# Mutations in a minibinder against a Bacillales radical SAM protein

Target, a radical SAM protein from Bacillales (possibly one domain of it): MSNYFHYVERLGIEIPVLDVDWEAYPSEVRVEILLRWEQIRGAIPDRIMKLEASIIYKQNQLDREDDFPTSCRLNSEIADLASIINDLHLWFRVNQDLESKTHH

Starting binder, 68 residues: SERERVEEQFALIEEARKAFEDGKLSKEEKEELLDKYEEYLENGEIIDETLRYIYEALVKVMRKALGR

Modelled complex:
């Protein structure tokens, strides 16, 4: 189970890290990976909601902030949280095939 | 692709934020940038809710700096 997933602290979840092409795994192993990924994916919406709550909290602070350097720091923190949410949305779209990724 | 477009918009916003904060823009350029981003928010051209969070926060900082 953990051999195919690594925790990414920035995202707060495990993501699949495969050492060979998907097609090279035995079917039993592919099923195991897909089932675990479904469990991890199921937690992504709750993670996103918590990050959104943090953004809203910081936006309210920004509304009341009179110190410009602090306003810039809050802006940077919001941007970073939004970037994390964007990455989580993209991982959430990775489905059972793991080959069905958005193209560049 | 959608991912490439979203990533390009994140990068553009980051560059704009740095240019605004570093004082490399004239007051007139800062006001034009603020007008552009306010129009983005009003017209709903933002393709991703996450980008909306960034645009909203940046506009708030820009308004504070320009007294608007």
């Amino acid at each position: 189970m953990s051999n195919y997933f690594h925790y990414v602290e920035r995202l707060g979840i495990e993501i699949p890290v495969l050492d060979v092409d998907w097609e090279a795994y035995p079917s039993e192993v592919r099923v195991e990976i897909l089932l675990r990924w479904e469990q991890i994916r199921g937690a992504i919406p709750d993670r996103i909601m918590k990050l959104e709550a943090s953004i809203i909290y910081k936006q309210n602070q920004l509304d009341r902030e009179d110190d410009f350097p602090t306003s810039c720091r809050l802006n940077s923190e919001i941007a970073d949280l939004a970037s994390i949410i964007n990455d989580l949305h993209l991982w959430f779209r990775v489905n059972q095939d793991l080959e069905s990724k958005t193209h560049h | 692709s959608e991912r490439e477009r979203v990533e390009e918009q994140f990068a553009l916003i980051e560059e704009a934020r740095k240019a605004f904060e570093d004082g490399k823009l004239s007051k007139e350029e800062k006001e034009e940038l603020l007008d552009k981003y306010e129009e983005y928010l009003e017209n709903g051209e933002i393709i991703d809710e996450t980008l909306r969070y960034i645009y909203e926060a940046l506009v708030k900082v820009m308004r504070k700096a320009l007294g608007r």

The site is a largely helical surface, met by binder helices 1 and 3. Helix 3 runs from target E52, I55 and I85, across N75, I78 and A79, to L62, D63 and F68. Helix 1 places binder F10 against target A82, S83 and N86, and binder R3 against target L90.

All structures and binding effects described here are computed, not measured. Each trial mutates the best design so far, called the reference, and is compared with it.

## Trial 1: E56M, A65R

E56M with A65R is flagged for a large predicted loss of affinity. In the reference, E56 hydrogen-bonds to target Q59 and A65 rests against target F68. Methionine gives up that polar bond and arginine may crowd the ring, but the variant has no reliable pose to support either explanation.

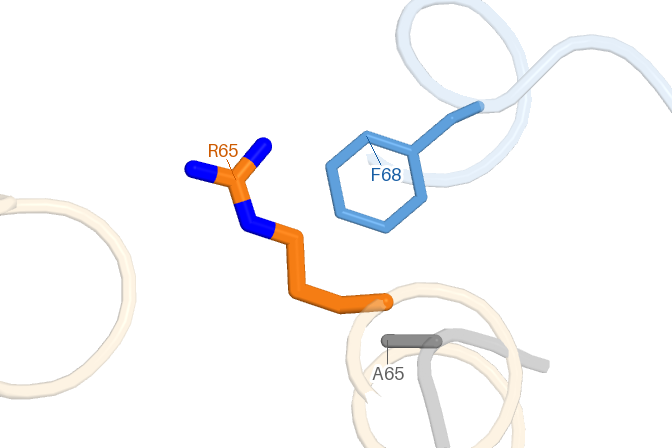
A65R beside target F68, with the old side chain gray, the new one orange and the target blue. Here and below, any dashes link polar atoms that lie close in one sampled model; the description keeps to bonds found in a majority of the models.

## Trial 2: K36E, A57S

Were the binder to take on K36E and A57S, binding would be expected to improve. Serine keeps alanine's contact with target I78 and adds a hydrogen bond to target N75. That bond is a plausible source of the gain, although K36E, on helix 2 and without lasting target contact, may contribute. Both mutations are carried forward.

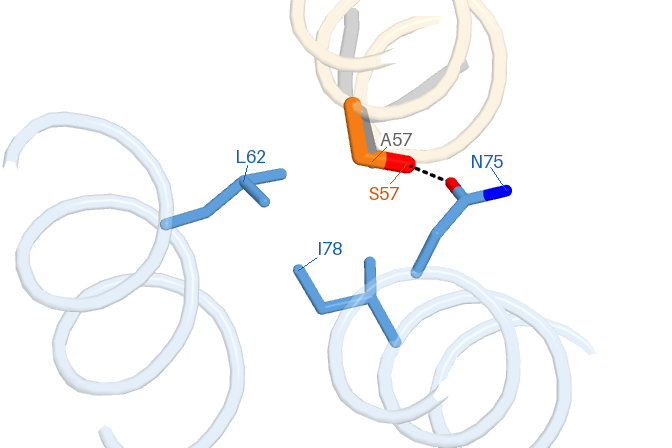
A57S with target L62, N75 and I78.

## Trial 3: R3M, F10Y, K64N

The R3M, F10Y and K64N mutations severely compromise predicted affinity. Reference K64 lies against target L62 and hydrogen-bonds to the target backbone at L62 and E65, a reach asparagine probably lacks. The helix 1 contacts of R3 and F10 are also at stake, and no dependable complex emerges to separate these effects.

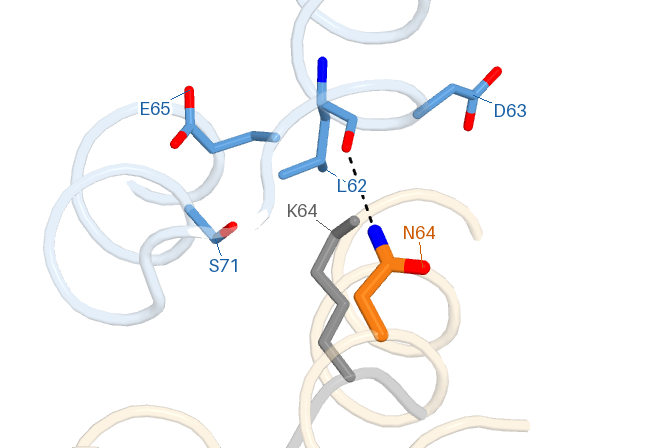
K64N with target L62, D63, E65 and S71.

## Trial 4: E21K, I54R, S57Q

For the E21K, I54R, S57Q variant, modelled binding is far weaker than that of the reference. Originally E21 touches target C72 and I54 covers target A79 and A82, while reference S57 bonds to target N75. The variant's placement is uncertain, but arginine and glutamine may be too long where the helices approach closely.

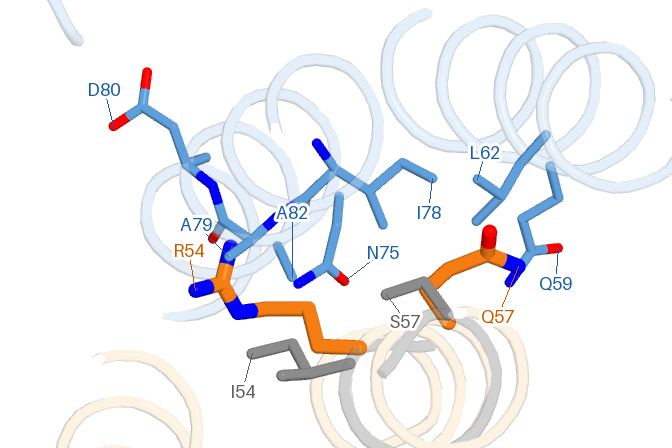
I54R and S57Q, overlaid on the reference pose, with target N75, I78, A79 and A82.

## Trial 5: R3Y, T50Y, K64L

The prediction for R3Y, T50Y and K64L signals a large affinity loss. Y50 keeps threonine's contact with target I85, reaches A82 and hydrogen-bonds to target E52 and H89. However, Y3 leaves target L90, L64 trades lysine's backbone bonds for packing against target D66 and F68, and binder S57 loses target I78. These losses may outweigh the new contacts.

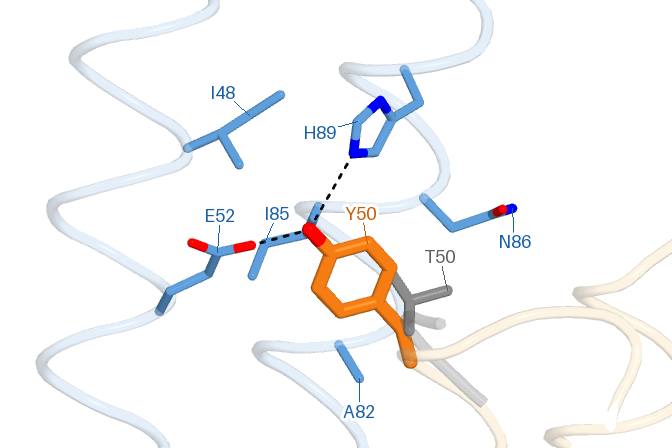
T50Y with target E52, A82, I85 and H89.

## Trial 6: R3K, K60Q

Adopting R3K and K60Q would weaken computed binding. K3 still touches target L90. Q60 stays against target L62 but loses lysine's packing and salt bridge with target D63, making the missing charge pair a likely cause.

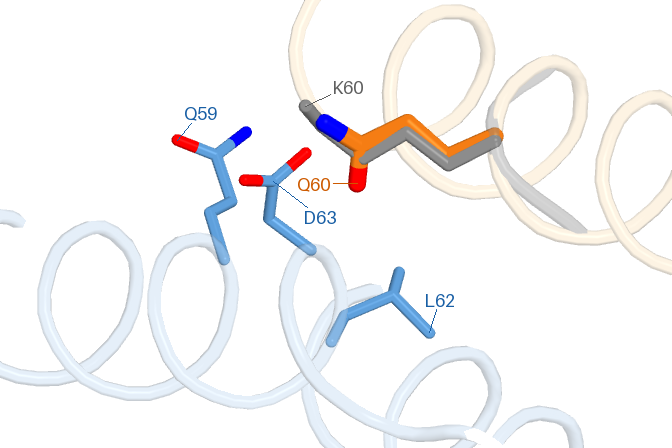
K60Q with target Q59, L62 and D63.

## Trial 7: E49R, I54N

The E49R and I54N mutations boost predicted affinity. E49 has no stable partner, whereas R49 forms a salt bridge with target E52, suggesting that positive charge suits this end of the site. N54 keeps isoleucine's contact with target A79 but not A82. Elsewhere, binder E7 gains a hydrogen bond to target N86, and binder R3 approaches the like-charged target R93. This variant becomes the reference.

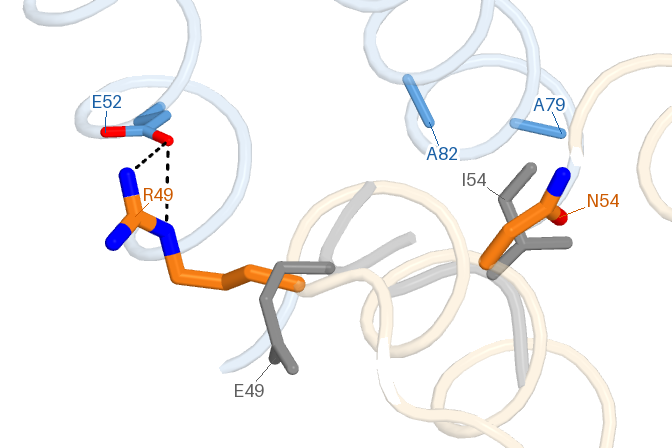
I54N and E49R with target E52, A79 and A82.

## Trial 8: E7R, Y53W

With E7R and Y53W, expected binding is far weaker than in the reference. R7 turns a like-charge approach to target D87 into a salt bridge, but gives up the hydrogen bond to target N86. W53, like the reference tyrosine, touches only target I55, while binder R3 leaves target R93 and meets H89. The bond to N86 may matter more than the improved charge pairing.

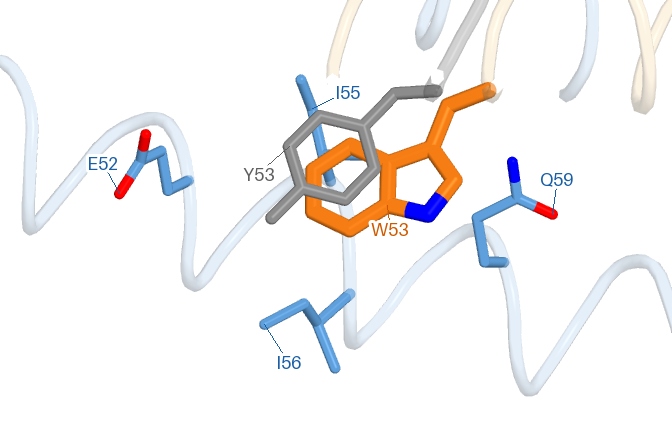
Y53W with target E52, I55, I56 and Q59.

## Trial 9: F10K, R17K

F10K with R17K is flagged for a steep fall in modelled affinity. Reference F10 covers target A82 and N86, and R17 leans on target N75. The variant cannot be placed reliably, but a flexible, charged lysine is plausibly a poor substitute for a flat, nonpolar ring.

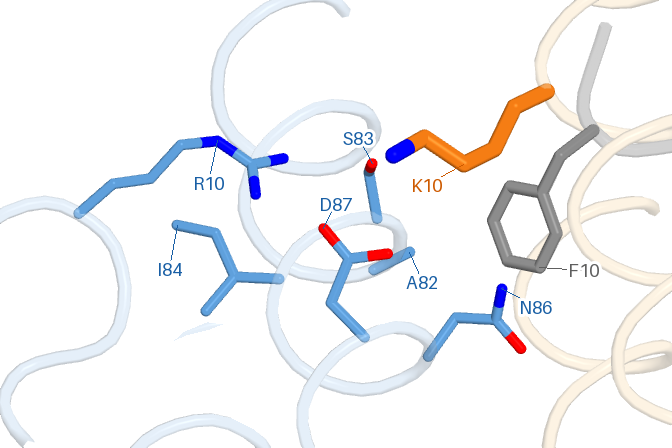
F10K, overlaid on the reference pose, with target A82, S83 and N86.

## Trial 10: R49E, Y53I

Were R49E and Y53I introduced, the predicted result would be weaker binding. E49 forfeits the salt bridge to target E52, and I53 touches target A82 instead of I55. Target N86 gains a contact with binder T50 but loses those with binder E7 and F10, so the cost may be spread across both helices.

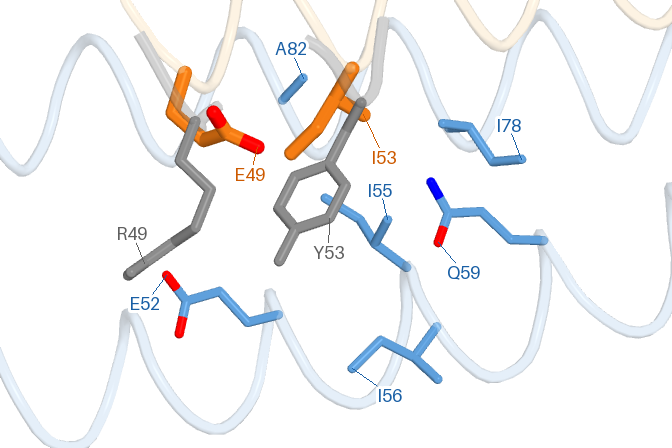
Y53I and R49E with target E52, I55 and A82.

## Trial 11: E7D, K24N

The E7D and K24N mutations reduce computed affinity. D7 keeps the hydrogen bond to target N86 and no longer lies near the acidic target D87. Binder position 24, in a loop, makes no persistent contact in either form. The contacts do not explain this result.

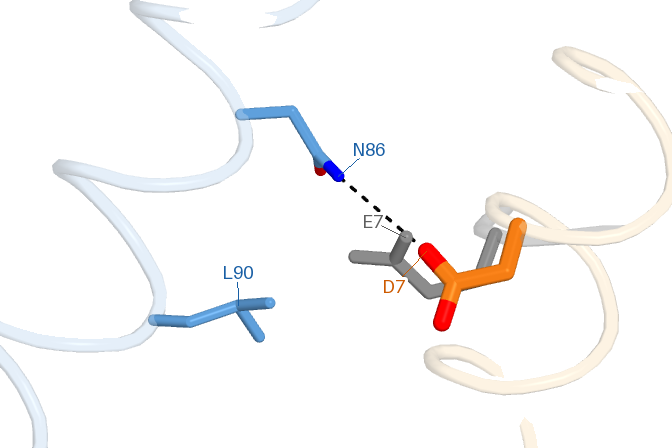
E7D with target N86 and L90.

## Trial 12: E7F, N54W, S57L

The E7F, N54W, S57L variant is predicted to bind far more weakly than the reference. Phenylalanine and leucine cannot supply the side-chain hydrogen bonds to target N86 and N75, and tryptophan may overfill the space at target A79. Without a trustworthy pose, the cause remains open.

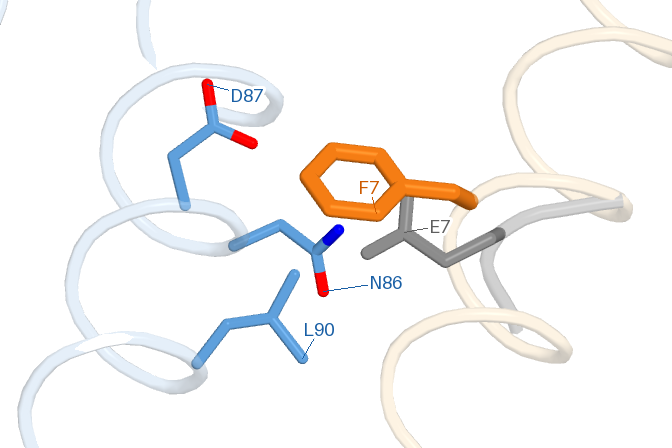
E7F, overlaid on the reference pose, with target N86, D87 and L90.

## Trial 13: F10V, R49N, Y53K

For F10V, R49N and Y53K, the prediction points to a large affinity loss. The mutations remove the rings that meet target A82, N86 and I55, along with the charge that pairs with target E52. No clear binding arrangement results, perhaps because several supports go at once.

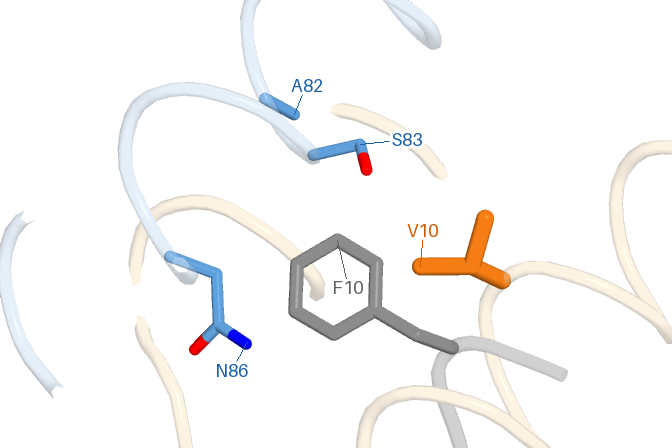
F10V with target A82, S83 and N86.

## Trial 14: R17K, R49T, T50I

Taking on R17K, R49T and T50I would sharply weaken modelled binding. In the reference, R17 touches target N75, R49 pairs with target E52, and T50 fits against target A82 and I85. T49 cannot form a salt bridge and I50 may be too bulky, though the variant's geometry is unresolved.

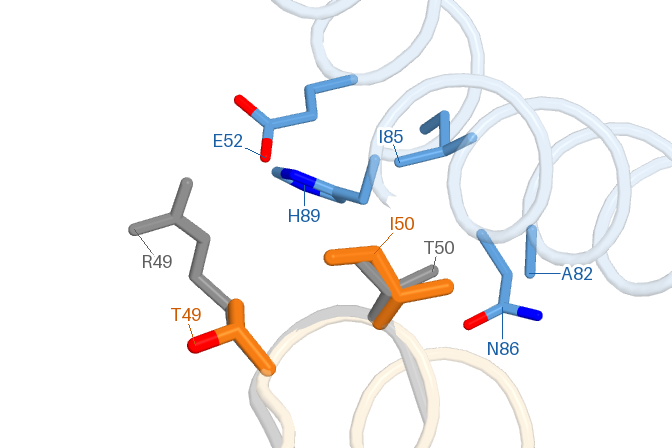
T50I and R49T with target E52, A82 and I85.

## Trial 15: E7R, F10Y, R49Q

The E7R, F10Y and R49Q mutations greatly compromise expected affinity. Y10 preserves the ring's packing and adds a hydrogen bond to the backbone of target A82. However, R7 gives up target N86 and only grazes D87, Q49 loses target E52, and binder K60 stops packing against target D63. The lost polar pairings probably outweigh any benefit from the hydroxyl.

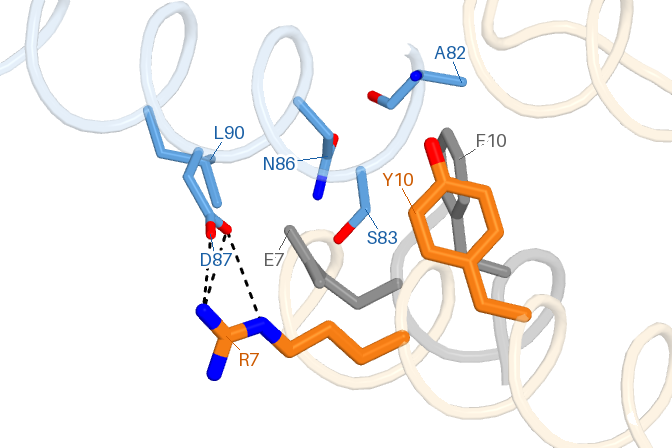
F10Y and E7R with target A82, S83, N86 and D87.

## Trial 16: R3Q, E7N, Y53W

For the R3Q, E7N, Y53W variant, predicted binding is stronger than that of the reference. Q3 keeps target L90 and hydrogen-bonds to target N86 and R93, where arginine faced a like charge. N7 retains the bond to target N86 without placing an acid near D87. W53 extends the ring's contact from target I55 to E52, I56 and Q59, while binder K60 loses packing against target D63 but keeps the salt bridge.

Y53W also appears in trial 8 without this broader contact, so its value seems to depend on the accompanying mutations. All three are carried forward.

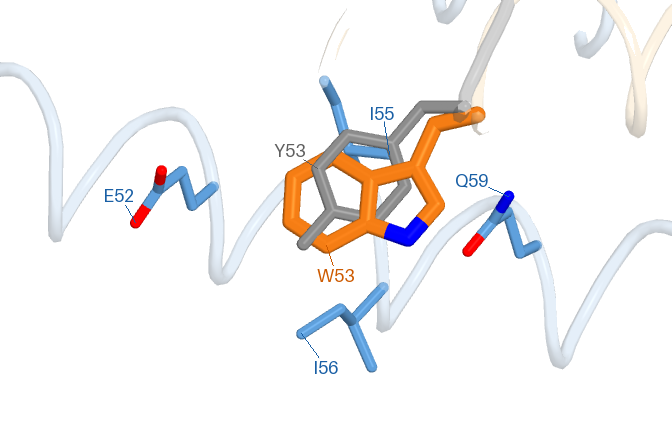
Y53W with target E52, I55, I56 and Q59.

## Trial 17: T50L, S57I, K60Q

T50L, S57I and K60Q are flagged for a large drop in computed affinity. I57 lacks the hydroxyl that bonds to target N75, Q60 lacks the charge for target D63, and L50 adds bulk where threonine meets target A82 and I85. Any of these could contribute, and the variant has no well-defined pose.

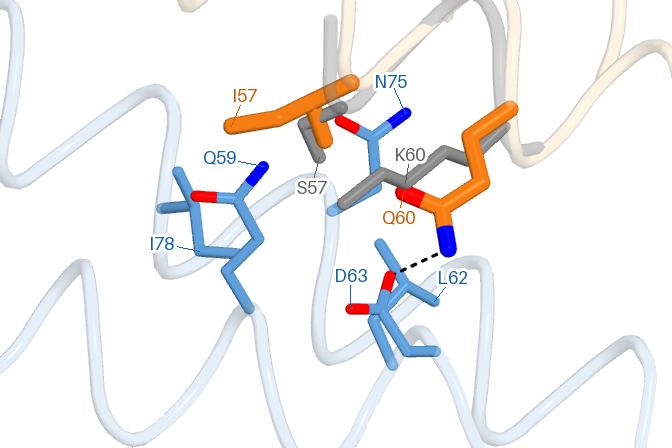
S57I and K60Q with target L62, D63, N75 and I78.

## Trial 18: E56D, K60E

Were the binder to take on E56D and K60E, predicted binding would decline. Either acid at position 56 only brushes target Q59. E60 still touches target L62, but replaces the salt bridge to target D63 with a likely repulsion.

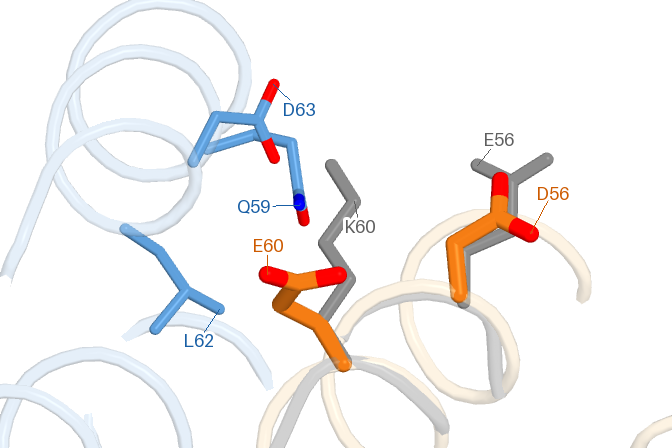
K60E and E56D with target Q59, L62 and D63.

## The resulting design and its interface

The best design is the trial 16 variant, which carries R3Q, E7N, K36E, E49R, Y53W, I54N and A57S. Its interface is modelled with confidence, and its predicted binding is far better than that of the starting design.

Final sequence: SEQERVNEQFALIEEARKAFEDGKLSKEEKEELLDEYEEYLENGEIIDRTLRWNYESLVKVMRKALGR

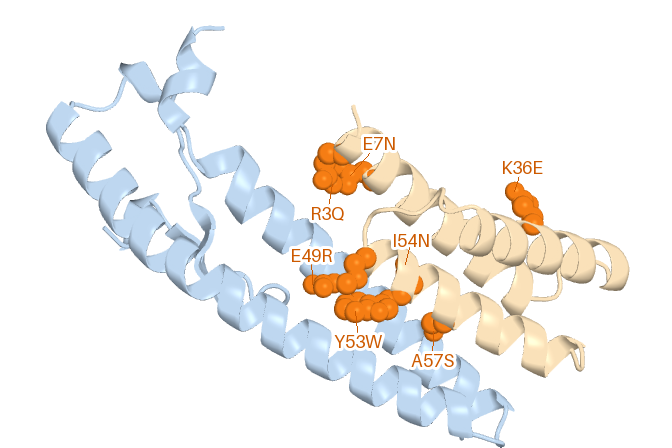
The final complex, with the target pale blue, the binder pale orange and side chains that differ from the start as orange spheres.

Because every trial combines mutations, preferences at single positions are inferences. On binder helix 1, the predictions favor neutral amides at positions 3 and 7, which hydrogen-bond to target N86 without bringing like charges to target R93 or D87. They also favor keeping F10 over target A82, S83 and N86.

On helix 3, they favor positive residues at 49 and 60, opposite target E52 and D63, and an aromatic ring at 53 against target I55. Compact polar T50, N54 and S57 suit the target surface from N75 to I85, with the serine bonding to N75. Binder K64 reaches the target backbone at L62 and E65, and A65 meets target F68. Binder L58 and V61 also contact the target around N75, but are untested.

The predictions argue against larger side chains at binder positions 50, 54 and 57, arginine at 7, replacement of F10 or K64, and neutralizing or reversing the positive charges at 49 and 60.